User: The target is small ribosomal subunit protein bS6 from Lebetimonas.

Target sequence: MIRHYETMFILKPTLTDEEKEKNLQNMQELIAKEGGEVVALDKIGIRELAYPIKKFERGDYYIIYYKAPSNAMLELERQMRYNEDLLRFMTVKYENKKEIKRWEEMAKNVQ

Starting minibinder: MTLAEATFNYVKKALEEKKQTISEHEKKIIIFSIYSLFYDIIENAKKDPSNLIEFLELLSKDPEVLKDFLEVMKEVQ

The two are predicted to dock like this:
């Protein structure tokens, strides 16, 4: 059963552009491999953290919008747990008609 | 001031800022910050539950913050 997911994550700000892009590509490929579809990737940018995480005071924020079976989301989170380039991640599931409409609007408005 | 008090004060201020809504990005960053702080309290509680207990006591004394905090936590997987 396909669900609407939003995963927000923070990469270390010290990564090179190549390292960041490889992280993003790996996540998108994993989602596709596990039967999902990446709909949008929102690159928010480097921001100050509310508090230091792993001694970093800043982080590079991203949101990935994807439609996938729940096993794809769980596998993405499993790999994120062991990814040393990540500071934190959080997934939100959108289930009812009003939430999915809001999800679609947010994914469409990615600049 | 204890770690739990500092965390509670941050969460209360963050929930108030979320209500004032400037943009969807700022709202999502606020939600993520609240989740991230609570995640760390839970991880620390595995070794020493005292900060989690104090944090929950502070929430219990402020029903509006408790309600808003729980609404945020329900959305996260």
């Amino acid at each position: 059963m396909i669900r609407h997911y939003e995963t927000m994550f923070i990469l270390k700000p010290t990564l090179t552009d190549e390292e960041k892009e490889k992280n993003l590509q790996n996540m998108q490929e994993l989602i596709a491999k596990e039967g999902g579809e990446v709909v949008a990737l929102d690159k928010i940018g480097i921001r100050e953290l509310a508090y230091p995480i792993k001694k970093f005071e800043r982080g590079d924020y991203y949101i990935i919008y994807y439609k996938a079976p729940s096993n794809a989301m769980l596998e993405l989170e499993r790999q994120m747990r062991y990814n040393e380039d990540l500071l934190r991640f959080m997934t939100v599931k959108y289930e009812n008609k009003k939430e999915i409409k809001r999800w679609e609007e947010m994914a469409k408005n990615v600049q | 001031m204890t770690l739990a008090e500092a965390t509670f004060n941050y969460v209360k201020k963050a929930l108030e800022e979320k209500k004032q809504t400037i943009s969807e990005h700022e709202k999502k960053i606020i939600i993520f910050s609240i989740y991230s702080l609570f995640y760390d309290i839970i991880e620390n509680a595995k070794k020493d539950p005292s900060n989690l207990i104090e944090f929950l006591e502070l929430l219990s004394k402020d029903p509006e913050v408790l309600k808003d905090f729980l609404e945020v936590m329900k959305e996260v997987q």

All structures and binding outcomes here are computed, not measured.

Real talk, is binder change S33->Y + S36->D bad news for binding? S33 grazes target A50, while S36 hydrogen-bonds to target Y51 and R88.

Reply: Yes, predicted binding suffers greatly. No reliable bound arrangement emerges, so neither change can be singled out. The start remains the running best.

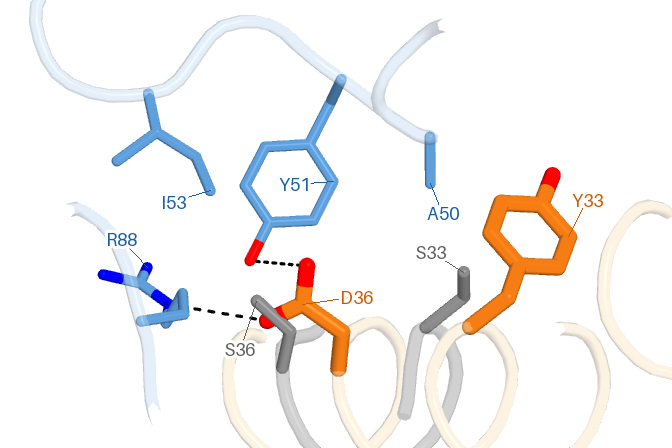
S33->Y + S36->D near target A50, Y51 and R88, with old side chains gray, new ones orange and target residues blue. Dashes in these pictures mark polar contacts in a single prediction; only those that persist from model to model count as bonds in the text.

User: Any binding benefit from I31->Y + L37->I? I31 rests against target M90, and L37 against target Y51.

Reply: None, it's a large predicted liability. I37 still meets target Y51, but Y31 has no lasting contact. Tyrosine may fit poorly where the smaller isoleucine covers target M90.

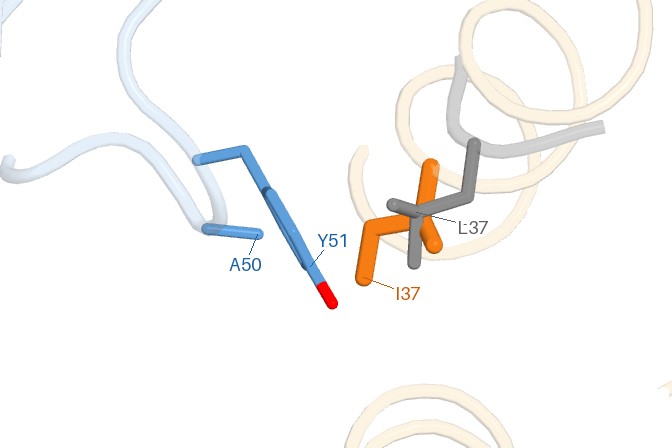
L37->I beside target A50 and Y51.

User: Good or bad for binding: A6->T + H25->T? A6 has no lasting target contact, while H25 hydrogen-bonds to target D42 and touches target I44.

Reply: Neither, as predicted, so the start stays. T25 keeps target I44, T6 contacts nothing on the target, and binder Y10 leaves target A50. The lost bond to target D42 seems dispensable.

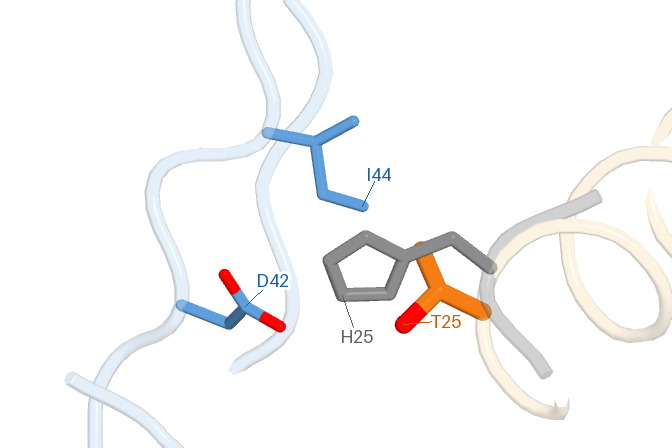
H25->T beside target D42 and I44.

User: Give a verdict on I29->F + Y35->R: tighter, looser, or same binding? I29 lies against target R47 and Y61, and Y35 against target M90.

Reply: Much looser, in the model. Both new residues keep those partners, but the binder shifts. Its Y39 reaches target M90 and its E75 pairs with target R102, while its I31 leaves M90 and its S36 stops hydrogen-bonding to target Y51. Accommodating the new side chains may displace the helix.

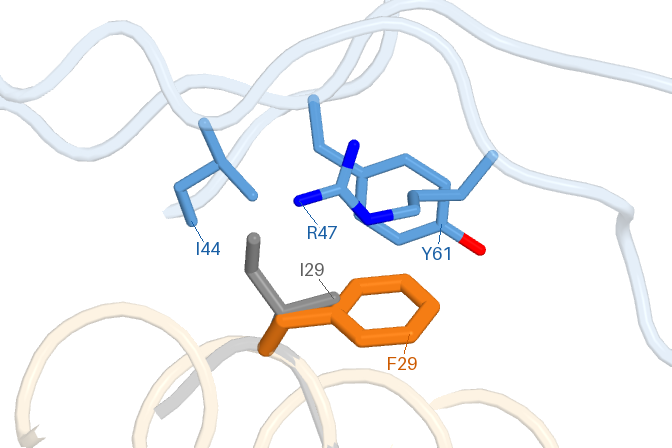
I29->F near target I44, R47 and Y61, with the old binder overlaid on the new pose.

User: Does E24->R + L37->Q show enhanced affinity over the running best? E24 skims target R102 and M106, and L37 touches target Y51.

Reply: No, predicted affinity is diminished. R24 forms a salt bridge with target E105 and leans on target M106, while Q37 adds a backbone hydrogen bond with target Y51. These gains don't explain the decline.

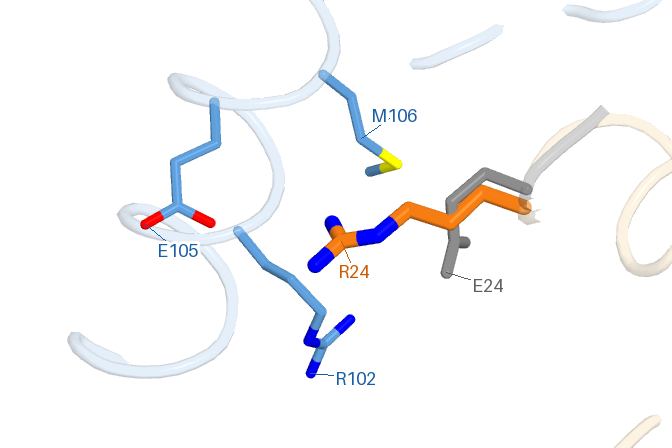
E24->R near target R102, E105 and M106.

User: Is H25->I + K27->R bad news for binding? H25 meets target D42 and I44, while K27 has no regular partner on the target.

Reply: No, good news: predicted binding rises, and this becomes the running best. I25 keeps target I44 without the D42 bond, and R27 stays off the target. Isoleucine may suit that hydrophobic neighbor better than histidine or threonine, though neither change is tested alone.

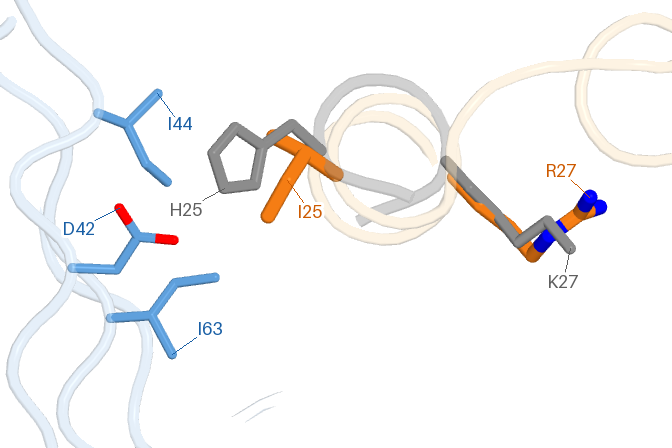
H25->I + K27->R near target D42, I44 and I63.

User: Any benefit from K28->Y + D40->L? K28 salt-bridges target E6, hydrogen-bonds to target Y94 and touches target M106. D40 salt-bridges target R88 and hydrogen-bonds to target Y51.

Reply: None, predicted binding falls sharply. The model cannot place the binder confidently, plausibly because both charge pairs are removed at once.

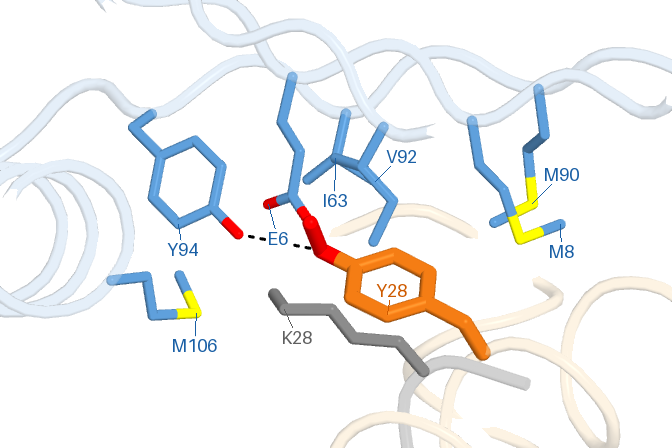
K28->Y near target E6, Y94 and M106.

User: Good or bad: I25->F + F32->Y? I25 touches target I44, while F32 nestles among target M8, F9, I10, Y61, R88, F89 and M90.

Reply: Very bad for predicted binding, with no dependable pose. An added hydroxyl may be unwelcome on that largely hydrophobic sheet, although the bulkier F25 could also contribute.

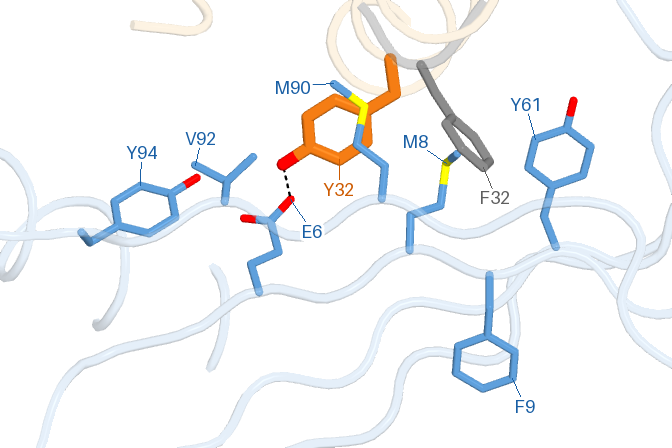
F32->Y near target E6, M8, Y61 and M90.

User: Tighter, looser, or the same with D40->E + Q77->S? D40 bonds to target Y51 and R88. The terminal Q77 pairs backbones with target T91 and touches target K93.

Reply: Looser, the model predicts. E40 keeps the salt bridge to target R88 but loses target Y51, and S77 lets go. Glutamate may be too long to serve both partners, and serine too small to hold the tail down.

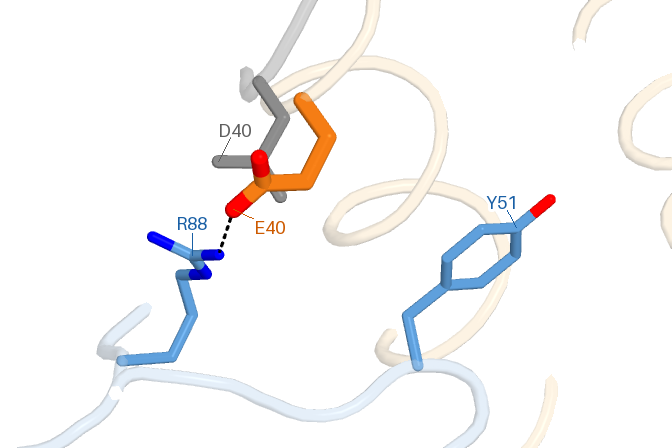
D40->E beside target Y51 and R88.

User: Does F32->Y + V76->Q enhance affinity? F32 occupies the target's hydrophobic patch, and V76 touches target M90.

Reply: No, computed affinity is greatly diminished. Y32 hydrogen-bonds to target E6 and touches target M8 and V92, abandoning most of the patch. Q76 and binder I31 both lose target M90. The hydroxyl probably draws the ring toward a polar partner.

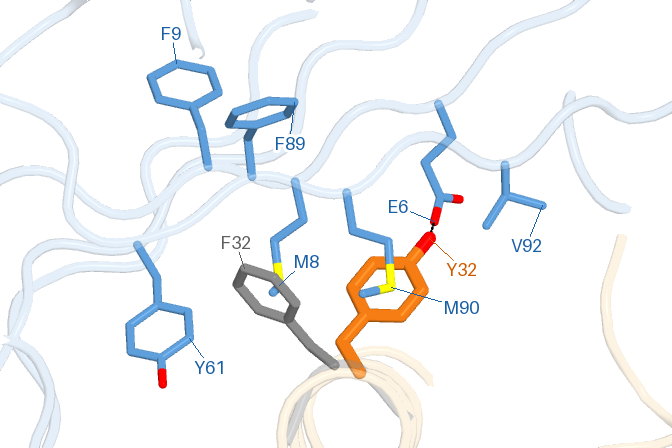
F32->Y near target E6, M8 and V92.

User: Real talk, is T21->N + I42->S bad news? Neither T21, in a loop, nor I42, in the second helix, holds a target contact.

Reply: No, good news: predicted binding rises, and both changes join the running best. Neither new residue engages the target, but binder I29 now reaches target M8. A subtle adjustment of the binder is possible, though the contacts offer no clear cause.

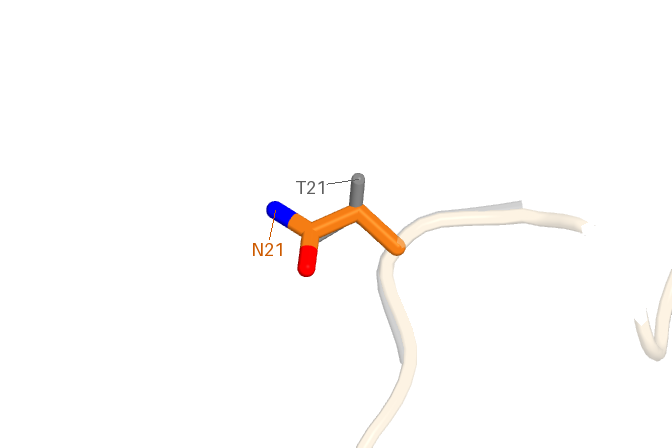
T21->N, with no target residue close enough to draw.

User: Any benefit from K18->L + N44->E? Both are helix positions without lasting target contacts.

Reply: No predicted benefit, no harm, and the running best stands. The new residues also stay off the target. Binder I29 loses target M8, suggesting that this contact is not decisive.

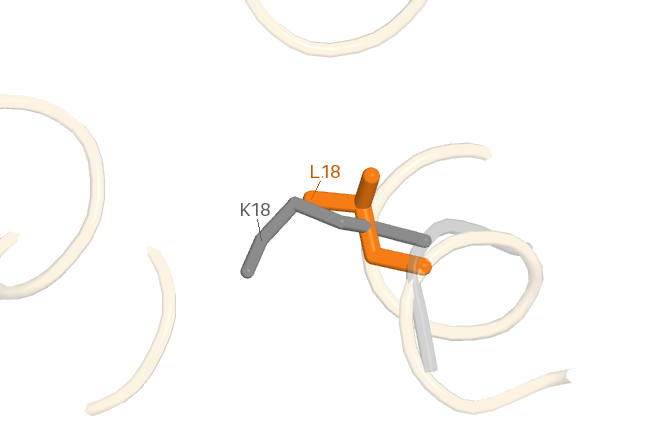
K18->L, with no target residue nearby.

User: Good or bad for binding: L15->A + A45->G? Neither helix residue engages the target.

Reply: Bad, as modelled. Neither replacement gains a contact, and binder R27 now sits near the likewise positive target R102. That repulsion may matter, as may reduced internal packing from alanine or a helix loosened by glycine.

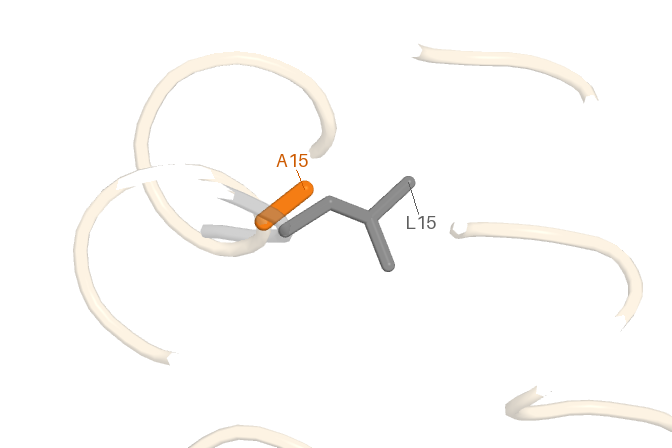
L15->A, with no target residue in drawing range.

User: What's the verdict on F32->L + E43->Q? F32 covers the target's hydrophobic patch, while E43 has no regular target partner.

Reply: Looser predicted binding. L32 retains target M8, I10 and M90 but loses F9, Y61, R88 and F89, and Q43 stays uninvolved. Leucine is hydrophobic too, but probably cannot fill the space as a flat ring does.

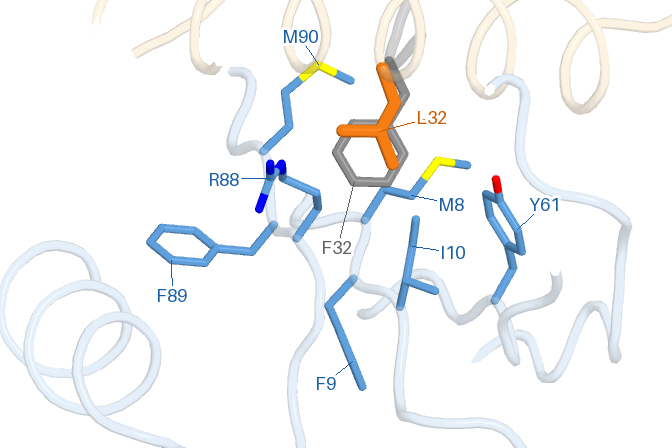
F32->L among target M8, I10, Y61 and M90.

User: Does I29->L + S33->K improve on the running best's affinity? I29 touches target M8, R47 and Y61, and S33 just brushes target A50.

Reply: No, expected affinity drops. L29 loses target R47. K33 settles against target A50, while binder Y10 leaves it and binder S36 loses hydrogen bonds to target Y51 and R88. A large residue at 33 may crowd this region, consistent with the tyrosine trial.

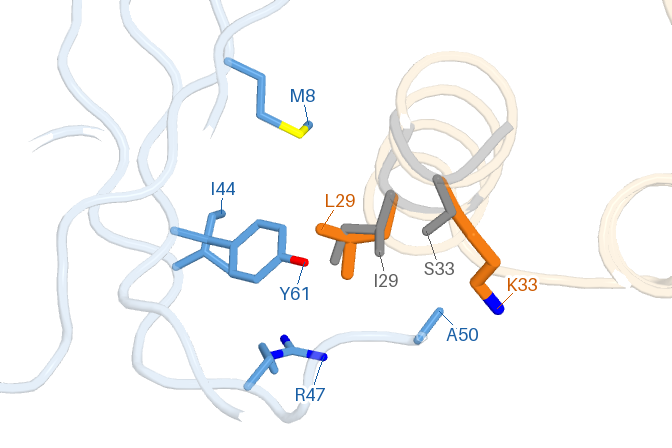
I29->L + S33->K near target M8, R47, A50 and Y61.

User: Is I25->V + F32->G bad news? I25 lies against target I44 and M106, and F32 against the hydrophobic patch.

Reply: Yes, predicted binding suffers badly. V25 keeps only target I44, and G32 hardly reaches target M8 and M90. Glycine likely leaves a cavity and weakens the helix.

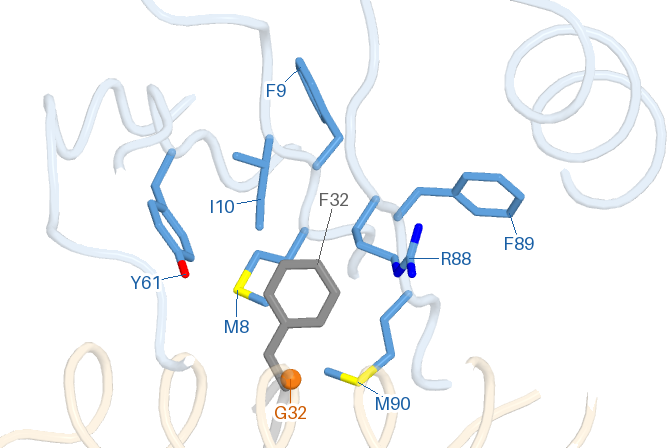
F32->G facing target M8, I10, Y61 and M90.

User: Any benefit from S36->E + D40->Q? S36 hydrogen-bonds to target Y51 and R88, while D40 bonds to that tyrosine and salt-bridges that arginine.

Reply: None, it's a major predicted liability. E36 keeps target Y51 but loses R88, and Q40 hydrogen-bonds to both without a salt bridge. Binder I29 also loses target M8 and Y61. Moving the negative charge back a helical turn apparently fails to preserve the network.

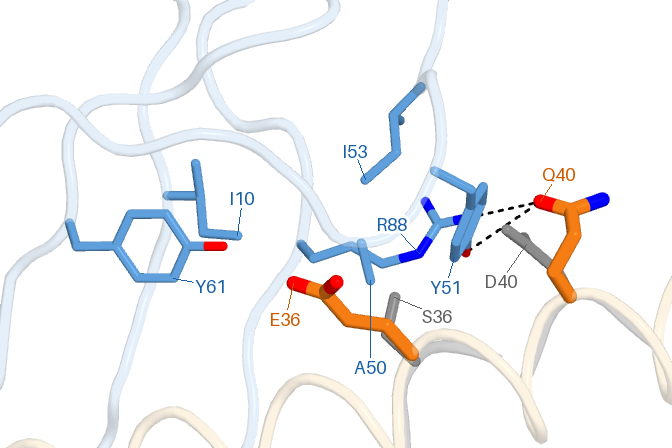
S36->E + D40->Q near target Y51, Y61 and R88.

User: Good or bad: F32->L + V76->Y? F32 sits in the hydrophobic patch, and V76 rests on target M90.

Reply: Very bad, by prediction. L32 again keeps only target M8, I10 and M90. Y76 moves to target V92, and binder Q77 loses target K93. The drop exceeds that of the earlier F32->L trial, hinting that bulk at 76 adds its own cost.

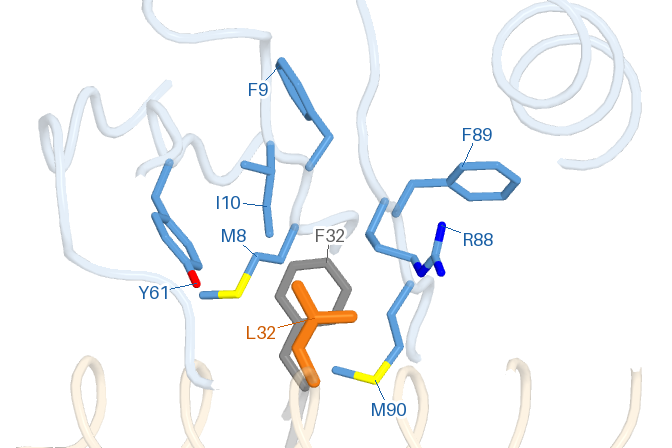
F32->L beside target M8, I10 and M90.

User: Tighter, looser, or the same with E26->N + Q77->M? E26 salt-bridges target R47. Q77 touches target M73, T91 and K93, sharing a backbone hydrogen bond with T91.

Reply: Looser, as computed. N26 offers target R47 only a hydrogen bond, M77 detaches, and binder I29 loses target M8 and R47. Both the lost charge pair and the released tail may contribute.

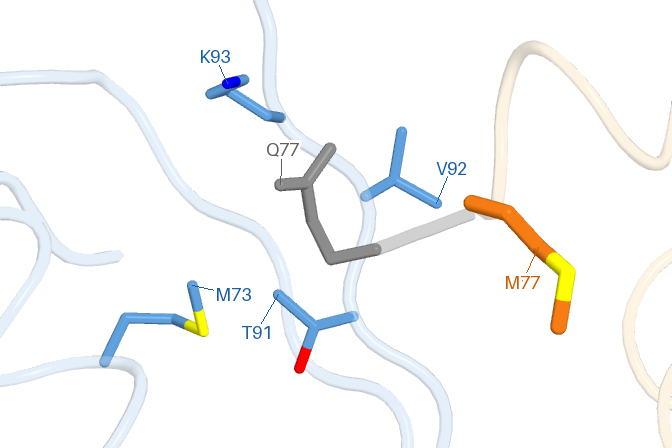
Q77->M near target M73, T91, V92 and K93.

User: Which design is best overall, and what does this target want?

Reply: The best carries H25->I + K27->R and T21->N + I42->S, and its predicted binding is far better than the start's.

Final sequence: MTLAEATFNYVKKALEEKKQNISEIERKIIIFSIYSLFYDISENAKKDPSNLIEFLELLSKDPEVLKDFLEVMKEVQ

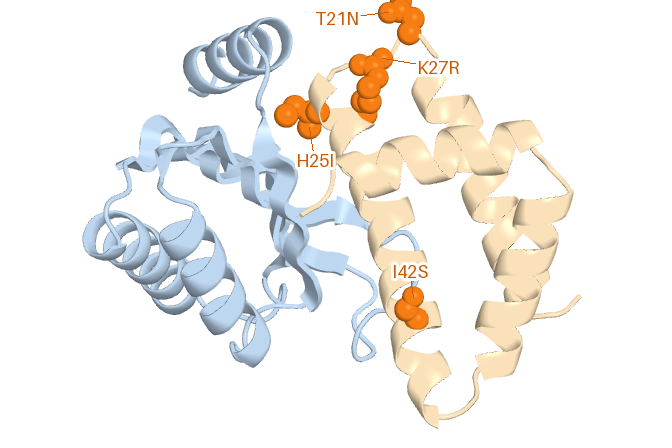
The whole final complex, with the target pale blue, the binder pale orange and side chains differing from the start as orange spheres.

The predictions favor a helix laid against the target's sheet, with phenylalanine at binder position 32 covering the patch around target M8, I10, Y61 and M90. Around it they favor hydrophobic packing: binder I25 on target I44, binder I29 on target Y61, and binder I31, Y35 and V76 on target M90.

Polar contacts frame this center. The favored binder has a positive K28 for target E6, a negative E26 for target R47, and a small S36 and short, acidic D40 for target Y51 and R88. Its L37 also rests on target Y51, and its Q77 holds the tail against target T91.

The predictions disfavor tyrosine or smaller residues at binder position 32, extra bulk at 29, 31, 33 or 76, and losing the salt bridges or tail contact. Positions away from the interface also appear to matter, in either direction. Because every trial combines changes, these single-position preferences remain inferences.